The binder covered a surface of its target, a dual-specificity protein-tyrosine phosphatase, formed mainly by two helices and the loop between them. Hydrophobic side chains and exposed backbone lay there among charged residues.

Target sequence: MKFILDHLAIGSYEEALRPSSEITALLNVAKEKDLKTSLLYHKVPIIDMQPIPSAQMLEAAKWIQKHISKHIIMVFCNAGIGRSPSVVIGYLCCFLNYGFGEAIEYVAKRKSDISILPNLLRTIEEVKAEI

Starting minibinder, 68 residues: MDLSGYSPEARAVIEEAYRYFSRHLPREARKLARWVEEDPGGPLYDPGEEDPDDLVAKYYKIRAALNQ

In silico complex, binder last:
């Protein structure tokens, strides 16, 4: 698990099963994974290795924005390499006004083992046009 | 390269990546230029091919590693 912002972390499925004590909310962005938890929990079922549909990115980023002021959120997928970093990059761009390159660089400095999903910039541009 | 079909942000990130690749990774520079010239705006997804977003992200990951 790696923190990107003070209240926002990226993790794997294994890390979400046994979250560290500071985590108070979980965002599941993996279609093939599920879990039971007493924490605040939301699932956006993103398919790995494919472009994230703008509706799913918007849903995920809005959920982060709604809860980040009162919760310490882990965004997780299976490995924490593709989908969850892509969603966090999308959040930084859409709600915190990061440039796309700036967001990738910011995340990569804190978690070097990332591999963004295809077409992410276009997805982000579509979401920003809706908000 | 002719980037007139791209948003201002897309142009900026493609140009910055291309400048770095032209100096340090000429194979990646050629891939990026080919995508821009032959398929302006690019396909949504082509499995097994590096799309423009993959190449731009590669540049910013390199930049992150150099600044650590």
């Amino acid at each position: 698990m790696k923190f990107i912002l003070d209240h926002l972390a990226i993790g794997s499925y294994e890390e979400a099963l046994r979250p560290s004590s500071e985590i108070t909310a979980l965002l599941n962005v993996a279609k093939e994974k599920d879990l039971k938890t007493s924490l605040l929990y939301h699932k956006v079922p993103i398919i790995d290795m494919q472009p994230i549909p703008s509706a799913q990115m918007l849903e995920a980023a809005k959920w982060i924005q709604k809860h980040i002021s009162k919760h310490i959120i882990m965004v997780f997928c299976n490995a924490g390499i593709g989908r969850s970093p892509s969603v966090v990059i999308g959040y930084l761009c859409c709600f915190l006004n990061y440039g796309f390159g700036e967001a990738i660089e910011y995340v990569a400095k804190r978690k070097s083992d990332i591999s963004i999903l295809p077409n992410l910039l276009r997805t982000i541009e579509e979401v920003k046009a809706e908000i | 390269m002719d980037l007139s079909g791209y948003s201002p942000e897309a142009r900026a990130v493609i140009e910055e990546a291309y400048r770095y690749f032209s100096r340090h990774l000429p194979r990646e520079a050629r891939k990026l230029a080919r995508w821009v010239e032959e398929d302006p705006g690019g396909p949504l997804y082509d499995p097994g091919e590096e799309d423009p977003d993959d190449l731009v992200a590669k540049y910013y990951k390199i930049r992150a590693a150099l600044n650590q």

All structures and binding effects described here were predicted, and none was measured. Each variant was made by mutating the current lead, initially the starting minibinder, and was compared with it.

## Variant 1: Glu9Tyr, Ala10Leu

In the binder's first helix, Glu9 hydrogen-bonded to the backbone of target Phe100, near the like charge of target Glu125, while Ala10 grazed target Leu121 and Glu125. For Glu9Tyr with Ala10Leu, the prediction was looser binding. No reliable pose emerged, leaving the new contacts unknown, but losing the hydrogen bond may have outweighed any relief from repulsion.

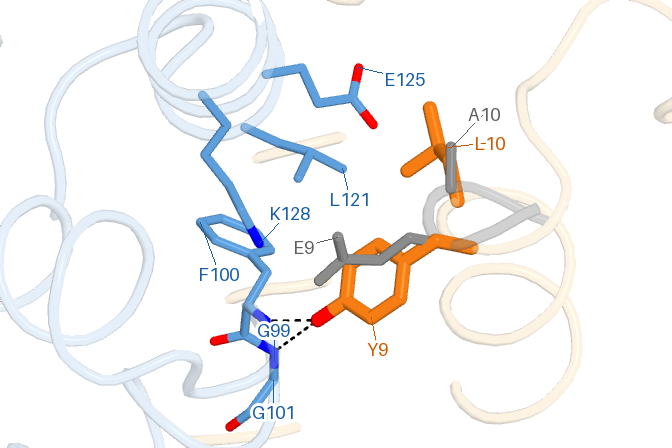
Glu9Tyr and Ala10Leu near target Phe100, Leu121 and Glu125, with old side chains gray, new ones orange and target residues blue. Only one of the repeated predictions is pictured each time, with dashes for its possible hydrogen bonds; the description keeps to bonds found in a majority of the models.

## Variant 2: Tyr60Asn, Gln68Thr

Tyr60, in the binder's third helix, rested against target Gly101 and Ile104, and the terminal Gln68 hydrogen-bonded to the backbone of target Lys109. This variant was expected to bind more weakly than the current lead. Its placement was uncertain. Glycine leaves room on a helix surface for a ring, which asparagine probably could not fill.

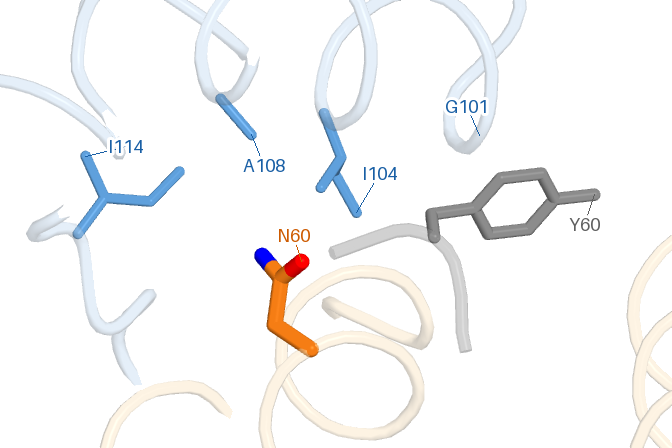
Tyr60Asn, overlaid on the earlier pose, near target Gly101 and Ile104.

## Variant 3: Ala10Tyr, Asp51Ser

Binder Ala10 lightly touched target Leu121 and Glu125, and Asp51, in the loop before the third helix, brushed target Pro118 and Asn119. Assessed for binding, the variant was computed to hold less strongly. It had no dependable pose, so contacts could not explain the loss.

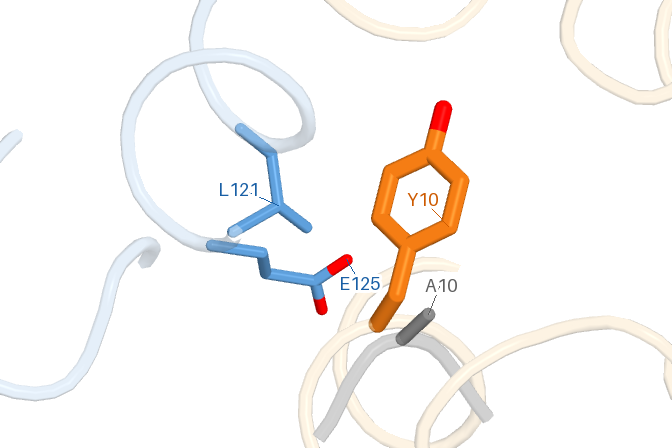
Ala10Tyr beside target Leu121 and Glu125.

## Variant 4: Leu44Ala, Arg63Glu

The binder's loop residue Leu44 had no steady contact, whereas Arg63, in the third helix, formed a salt bridge with target Glu105. With these mutations, modelled binding was looser. The pose was unresolved, but replacing an attractive charge pair with neighboring acids was a plausible cause.

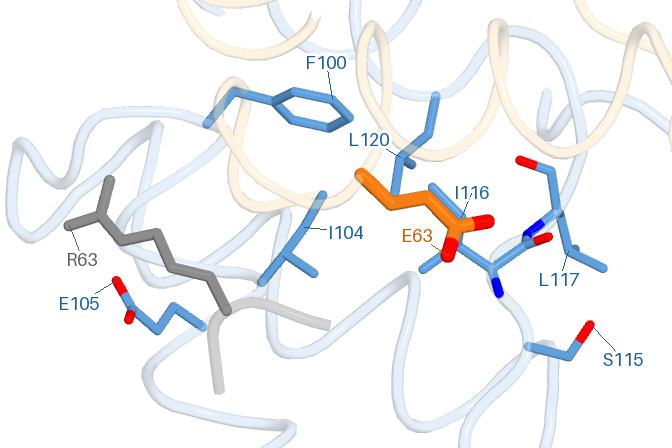
Arg63Glu, overlaid on the earlier pose, with target Ile104 and Glu105.

## Variant 5: Gly42Trp, Ala57Trp, Ala64Ile

Gly42 in the binder's loop made no consistent contact, while third-helix residues Ala57 and Ala64 sat against target Ile116 and Glu105, respectively. The expectation for this variant was weaker binding. No clear pose was found. Alanine lets a helix approach closely, so the added bulk may have held it away.

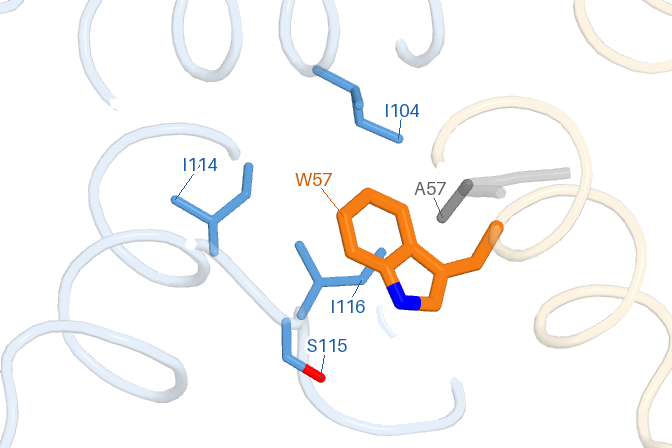
Ala57Trp near target Ile104, Ile114 and Ile116.

## Variant 6: Ala57Ile, Gln68Arg

Binder Ala57 met target Ile116, and binder Gln68 bonded to the backbone of target Lys109. This variant was predicted to bind less strongly, and it lacked a trustworthy pose. Isoleucine, like tryptophan, may have been too large for position 57, although neither was tried alone.

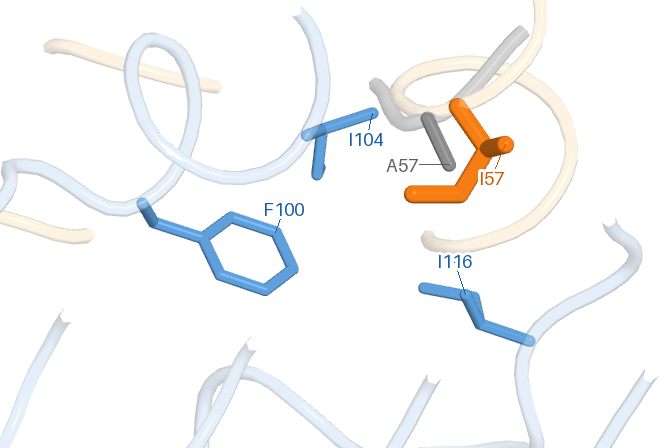
Ala57Ile with target Phe100, Ile104 and Ile116.

## Variant 7: Glu9Asp, Asn67Glu

Binder Glu9 hydrogen-bonded to the backbone of target Phe100, and Asn67, late in the third helix, to target Glu105. For this pair, computed binding was looser. The geometry remained uncertain, but aspartate might have been too short to reach, and the new glutamate might have repelled target Glu105.

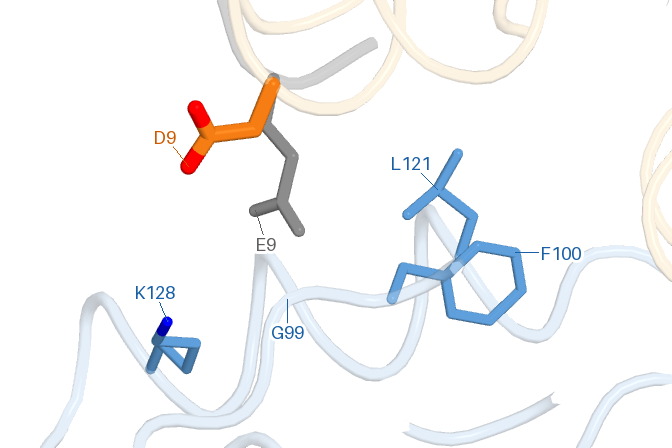
Glu9Asp near target Gly99, Phe100 and Leu121.

## Variant 8: Gly42Glu, Tyr60Gln

Binder Gly42 had no regular partner, while binder Tyr60 covered target Gly101 and Ile104. Compared with the current lead, the variant was expected to bind more weakly. It could not be placed reliably. As with asparagine, a polar amide probably made a poor substitute for the broad ring.

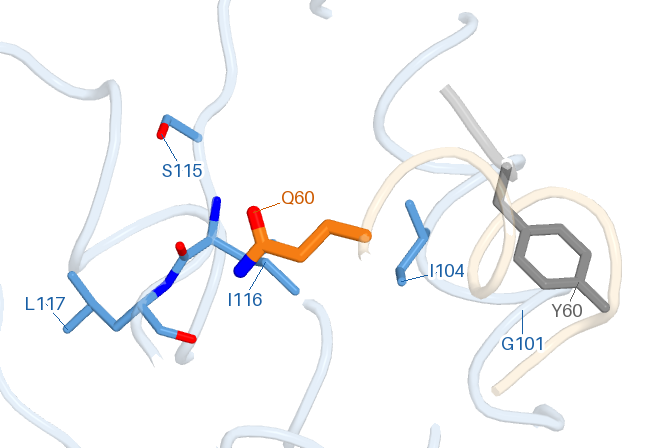
Tyr60Gln, overlaid on the earlier pose, near target Gly101 and Ile104.

## Variant 9: Tyr60Leu, Arg63Asn

These mutations replaced the binder's ring over target Gly101 and Ile104 and its salt-bridging partner for target Glu105. Binding was modelled as less strong, with no convincing pose. Leucine may have lacked the flat shape needed, though the lost charge could equally have been responsible.

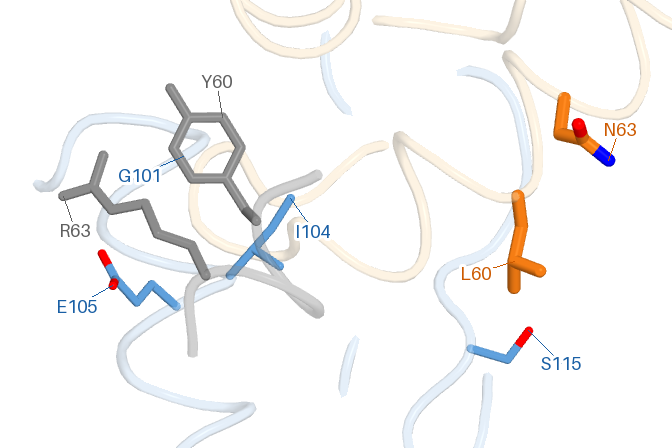
Tyr60Leu and Arg63Asn, overlaid on the earlier pose, with target Gly101, Ile104 and Glu105.

## Variant 10: Asp53Val, Ala64Arg

Early in the binder's third helix, Asp53 lay against target Asn119 and hydrogen-bonded to the backbone of target Leu120 and Leu121. Binder Ala64 touched target Glu105. Here the prediction was looser binding, so the starting design remained the current lead. No pose was dependable, but valine's side chain cannot accept hydrogen bonds, which suggested one cause.

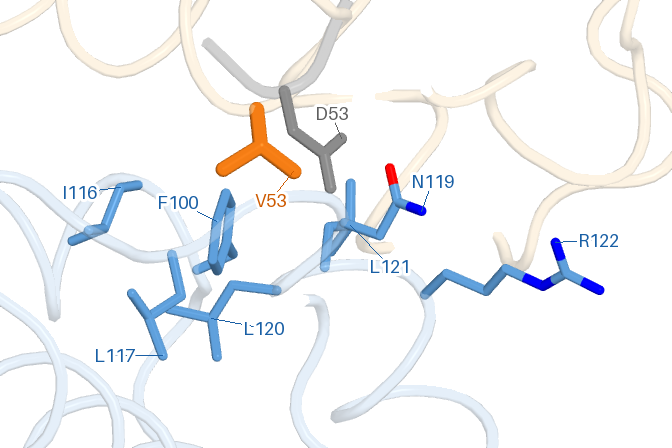
Asp53Val near target Asn119, Leu120 and Leu121.

## Variant 11: Pro43Leu, Asp46Val, Asp54Thr

Pro43 and Asp46 in the binder's loop, and Asp54 in its third helix, all lacked steady target contacts. The variant was expected to bind far more tightly, and it became the current lead, carrying all three mutations forward.

Binder Leu43 only grazed target Asn119, binder Thr54 brushed target Ile116, Leu117 and Pro118, and Val46 found no lasting partner. Nearby, however, binder Asp51 gained a hydrogen bond to the backbone of target Asn119, and binder Asp53 settled against target Phe100 and Leu121. Removing a proline and two acids may have let this acidic stretch sit better, though no single mutation could be credited.

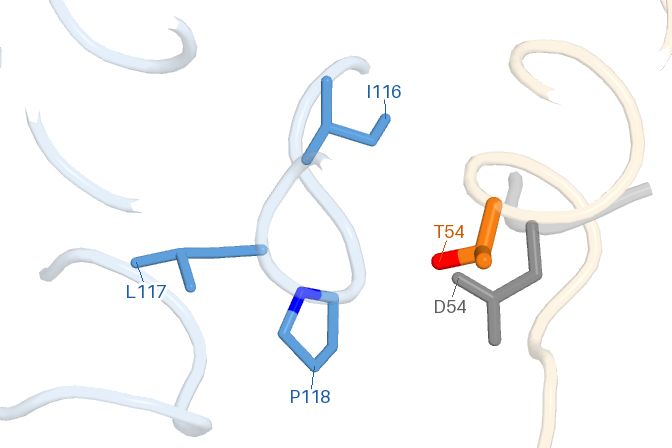
Asp54Thr beside target Ile116, Leu117 and Pro118.

## Variant 12: Ser7Asn, Leu44Asn, Asp53Leu

Binder Ser7, before the first helix, hydrogen-bonded to target Glu125, and binder Leu44 skimmed target Asn119. Binder Asp53 touched target Phe100, Asn119 and Leu121 and bonded to the backbone of target Leu120, Leu121 and Arg122. The variant was computed to bind far less strongly.

Asn7 kept its bond and Asn44 had no steady contact. Leu53 retained only contact with target Leu121, and binder Val56 left target Phe100. Backbone amides at the start of a helix suit a carboxylate, so losing that cap on the target's helix was the likeliest cost.

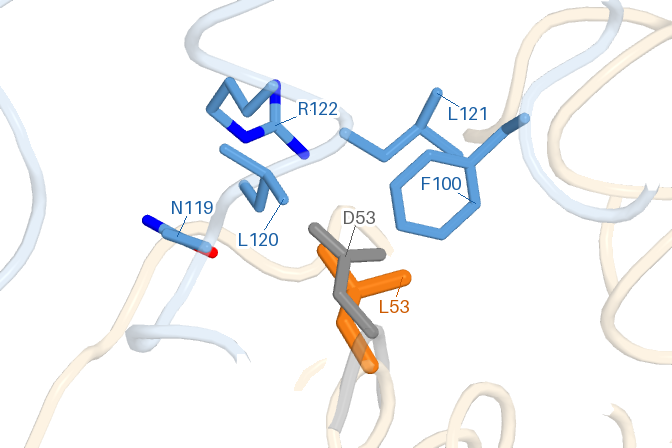
Asp53Leu with target Phe100 and Asn119 through Arg122.

## Variant 13: Leu44Lys, Arg63Lys

Binder Leu44 made marginal contact with target Asn119, while binder Arg63 lay against target Glu105 in a salt bridge. For the two lysines, the prediction was tighter binding, and both were carried forward in the new current lead.

Lys63 preserved the packing and salt bridge, and the backbone of Lys44 hydrogen-bonded to target Arg122. Binder Asp51 and Tyr60 gained packing against target Asn119 and Glu105, respectively. Meanwhile, binder Tyr45 lost a bond to the backbone of target Met49, and binder Ala57 lost contact with target Ile104. A better-seated loop may have explained the gain, but the mutations were not separated.

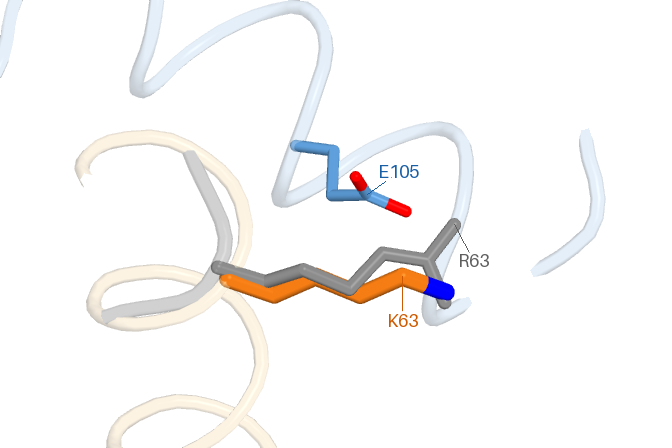
Arg63Lys beside target Glu105.

## Variant 14: Leu43Val, Thr54Gly, Tyr60Gln

Binder Leu43 bonded through its backbone to target Arg122, binder Thr54 grazed target Ile116 through Pro118, and binder Tyr60 covered target Gly101, Ile104 and Glu105. This variant was expected to bind far more weakly. No credible pose emerged. Losing the ring probably mattered again, and flexible glycine may have destabilized the third helix.

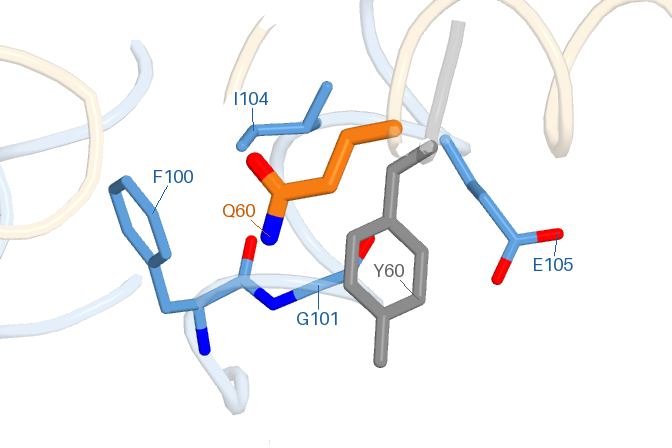
Tyr60Gln, overlaid on the earlier pose, with target Gly101, Ile104 and Glu105.

## Variant 15: Ala10Arg, Glu15Leu, Lys44Pro

In the binder's first helix, Ala10 brushed target Leu121 and Glu125, and Glu15 had no stable contact. Binder Lys44 bonded through its backbone to target Arg122. Modelled binding came out less strong than the current lead's.

Arg10 leaned on target Leu121 and formed a salt bridge with target Glu125, while Leu15 remained uninvolved. Pro44 lost the backbone bond and only grazed target Asn119. Restricting the loop may have cost more than the salt bridge supplied.

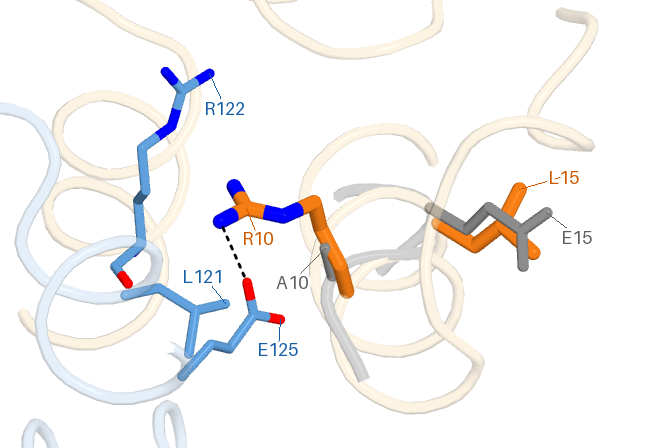
Ala10Arg and Glu15Leu with target Leu121, Arg122 and Glu125.

## Variant 16: Lys44Gln, Tyr45Arg

In the binder's loop, Lys44 made its backbone bond to target Arg122, and Tyr45 rested against target Pro51 and Pro118. With these mutations, predicted binding was looser.

Arg45 instead met target Asn119 and Arg122 and formed a salt bridge with target Glu126. Binder positions 43 and 44 lost their backbone bonds, and binder Asp51 its packing against target Asn119. Aromatic rings sit well against prolines, and exchanging that contact for a like charge beside target Arg122 probably displaced the loop.

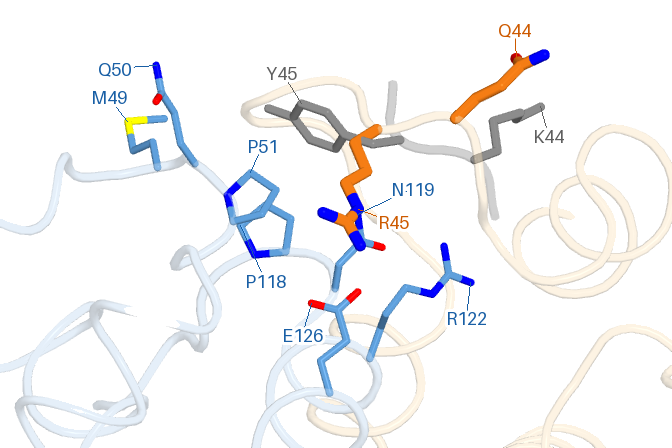
Tyr45Arg and Lys44Gln with target Pro51, Pro118, Arg122 and Glu126.

## Variant 17: Leu43Pro, Lys44Gly

Both original binder residues hydrogen-bonded through their backbones to target Arg122. The expectation for their replacements was far weaker binding. The backbone of Pro43 bonded to target Asn119 instead, which Gly44 only brushed and binder Asp51 no longer packed against. Proline restricts a backbone and glycine frees it, so together they plausibly reshaped the loop.

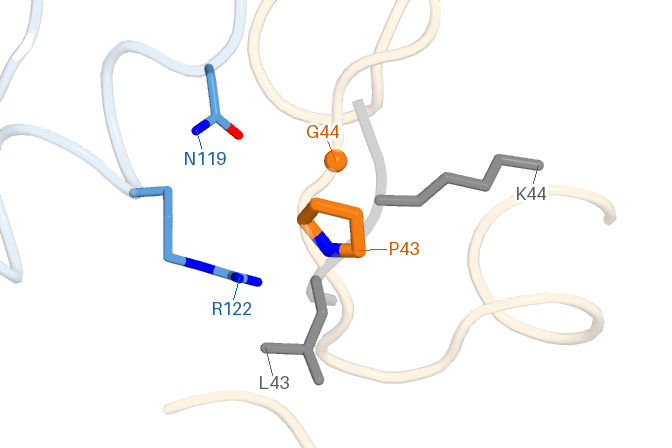
Leu43Pro and Lys44Gly near target Asn119 and Arg122.

## Variant 18: Ser7Glu, Asp53Thr, Asn67Glu

Binder Ser7 hydrogen-bonded to target Glu125, binder Asp53 capped the backbone of target Leu120 through Arg122, and binder Asn67 lightly touched target Glu105 and Lys109. The variant was computed to bind far less strongly.

Glu7 touched target Glu125 without the hydrogen bond. Thr53 lay against target Phe100, Asn119 and Leu120 but bonded only to target Leu121. Glu67 formed a salt bridge with target Lys109, which binder Gln68 also engaged, yet sat near the like charge of target Glu105. Binder Leu43 lost its backbone bond and binder Asp51 some packing. An incomplete cap and poorly placed acids likely outweighed the gains.

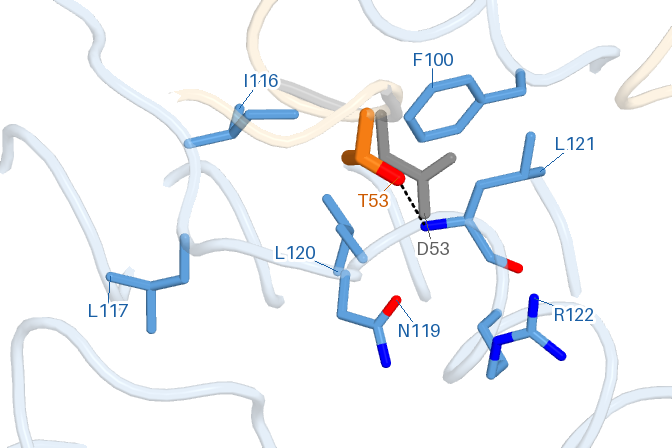
Asp53Thr with target Phe100 and Asn119 through Arg122.

## Variant 19: Lys44Pro, Tyr45Phe

Binder Lys44 offered its backbone to target Arg122, and binder Tyr45 lay against target Pro51 and Pro118. For this pair, the prediction was far looser binding.

Phe45 kept both proline contacts, but binder positions 42 through 44 lost their bonds to target Arg122, and binder Asp51 its packing against target Asn119. Proline probably distorted the loop. Because the loss exceeded that of variant 15, the missing tyrosine hydroxyl may also have mattered.

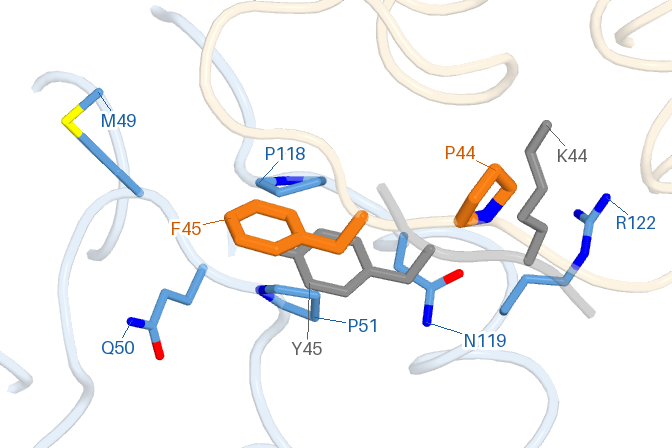
Tyr45Phe and Lys44Pro with target Pro51, Pro118 and Arg122.

## The design and its interface

Variant 13 ranked best overall, with far tighter predicted binding than the start. It carried Pro43Leu, Leu44Lys, Asp46Val, Asp54Thr and Arg63Lys, and its interface was modelled with confidence.

Final sequence: MDLSGYSPEARAVIEEAYRYFSRHLPREARKLARWVEEDPGGLKYVPGEEDPDTLVAKYYKIKAALNQ

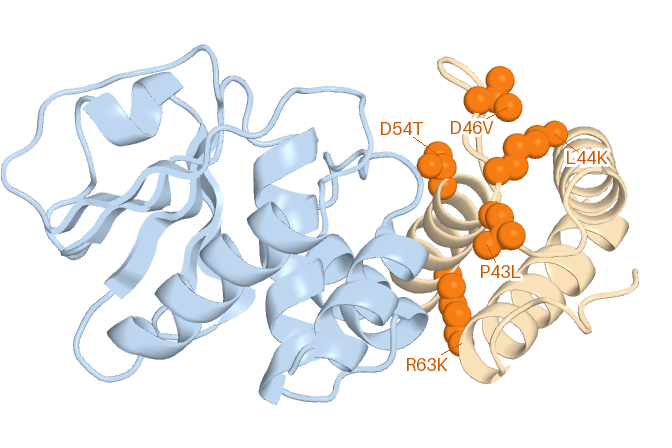
The final complex, with the target pale blue, the binder pale orange and side chains differing from the start as orange spheres.

Because mutations always came in groups, preferences at single positions remained inferences. Along the binder's third helix, the predictions favored aspartate at 53 to cap target Leu120 through Arg122, tyrosine at 60 over target Gly101 and Ile104, and a positive charge at 63 beside target Glu105. Small side chains suited 57 and 64. Binder Val56 and Lys61, never varied, met target Phe100 and Ile114, while binder Ser7 and Glu9 supplied hydrogen bonds to target Glu125 and Phe100.

In the binder's loop, the predictions favored Leu43 and Lys44, with the backbone of 42 through 44 facing target Arg122, Tyr45 against the target's prolines and Asp51 at target Asn119, alongside uncharged residues at 46 and 54. They disfavored proline or glycine at 44, added bulk at 10, 57 or 64, acids near target Glu105, and loss of the capping aspartate or the ring at 60.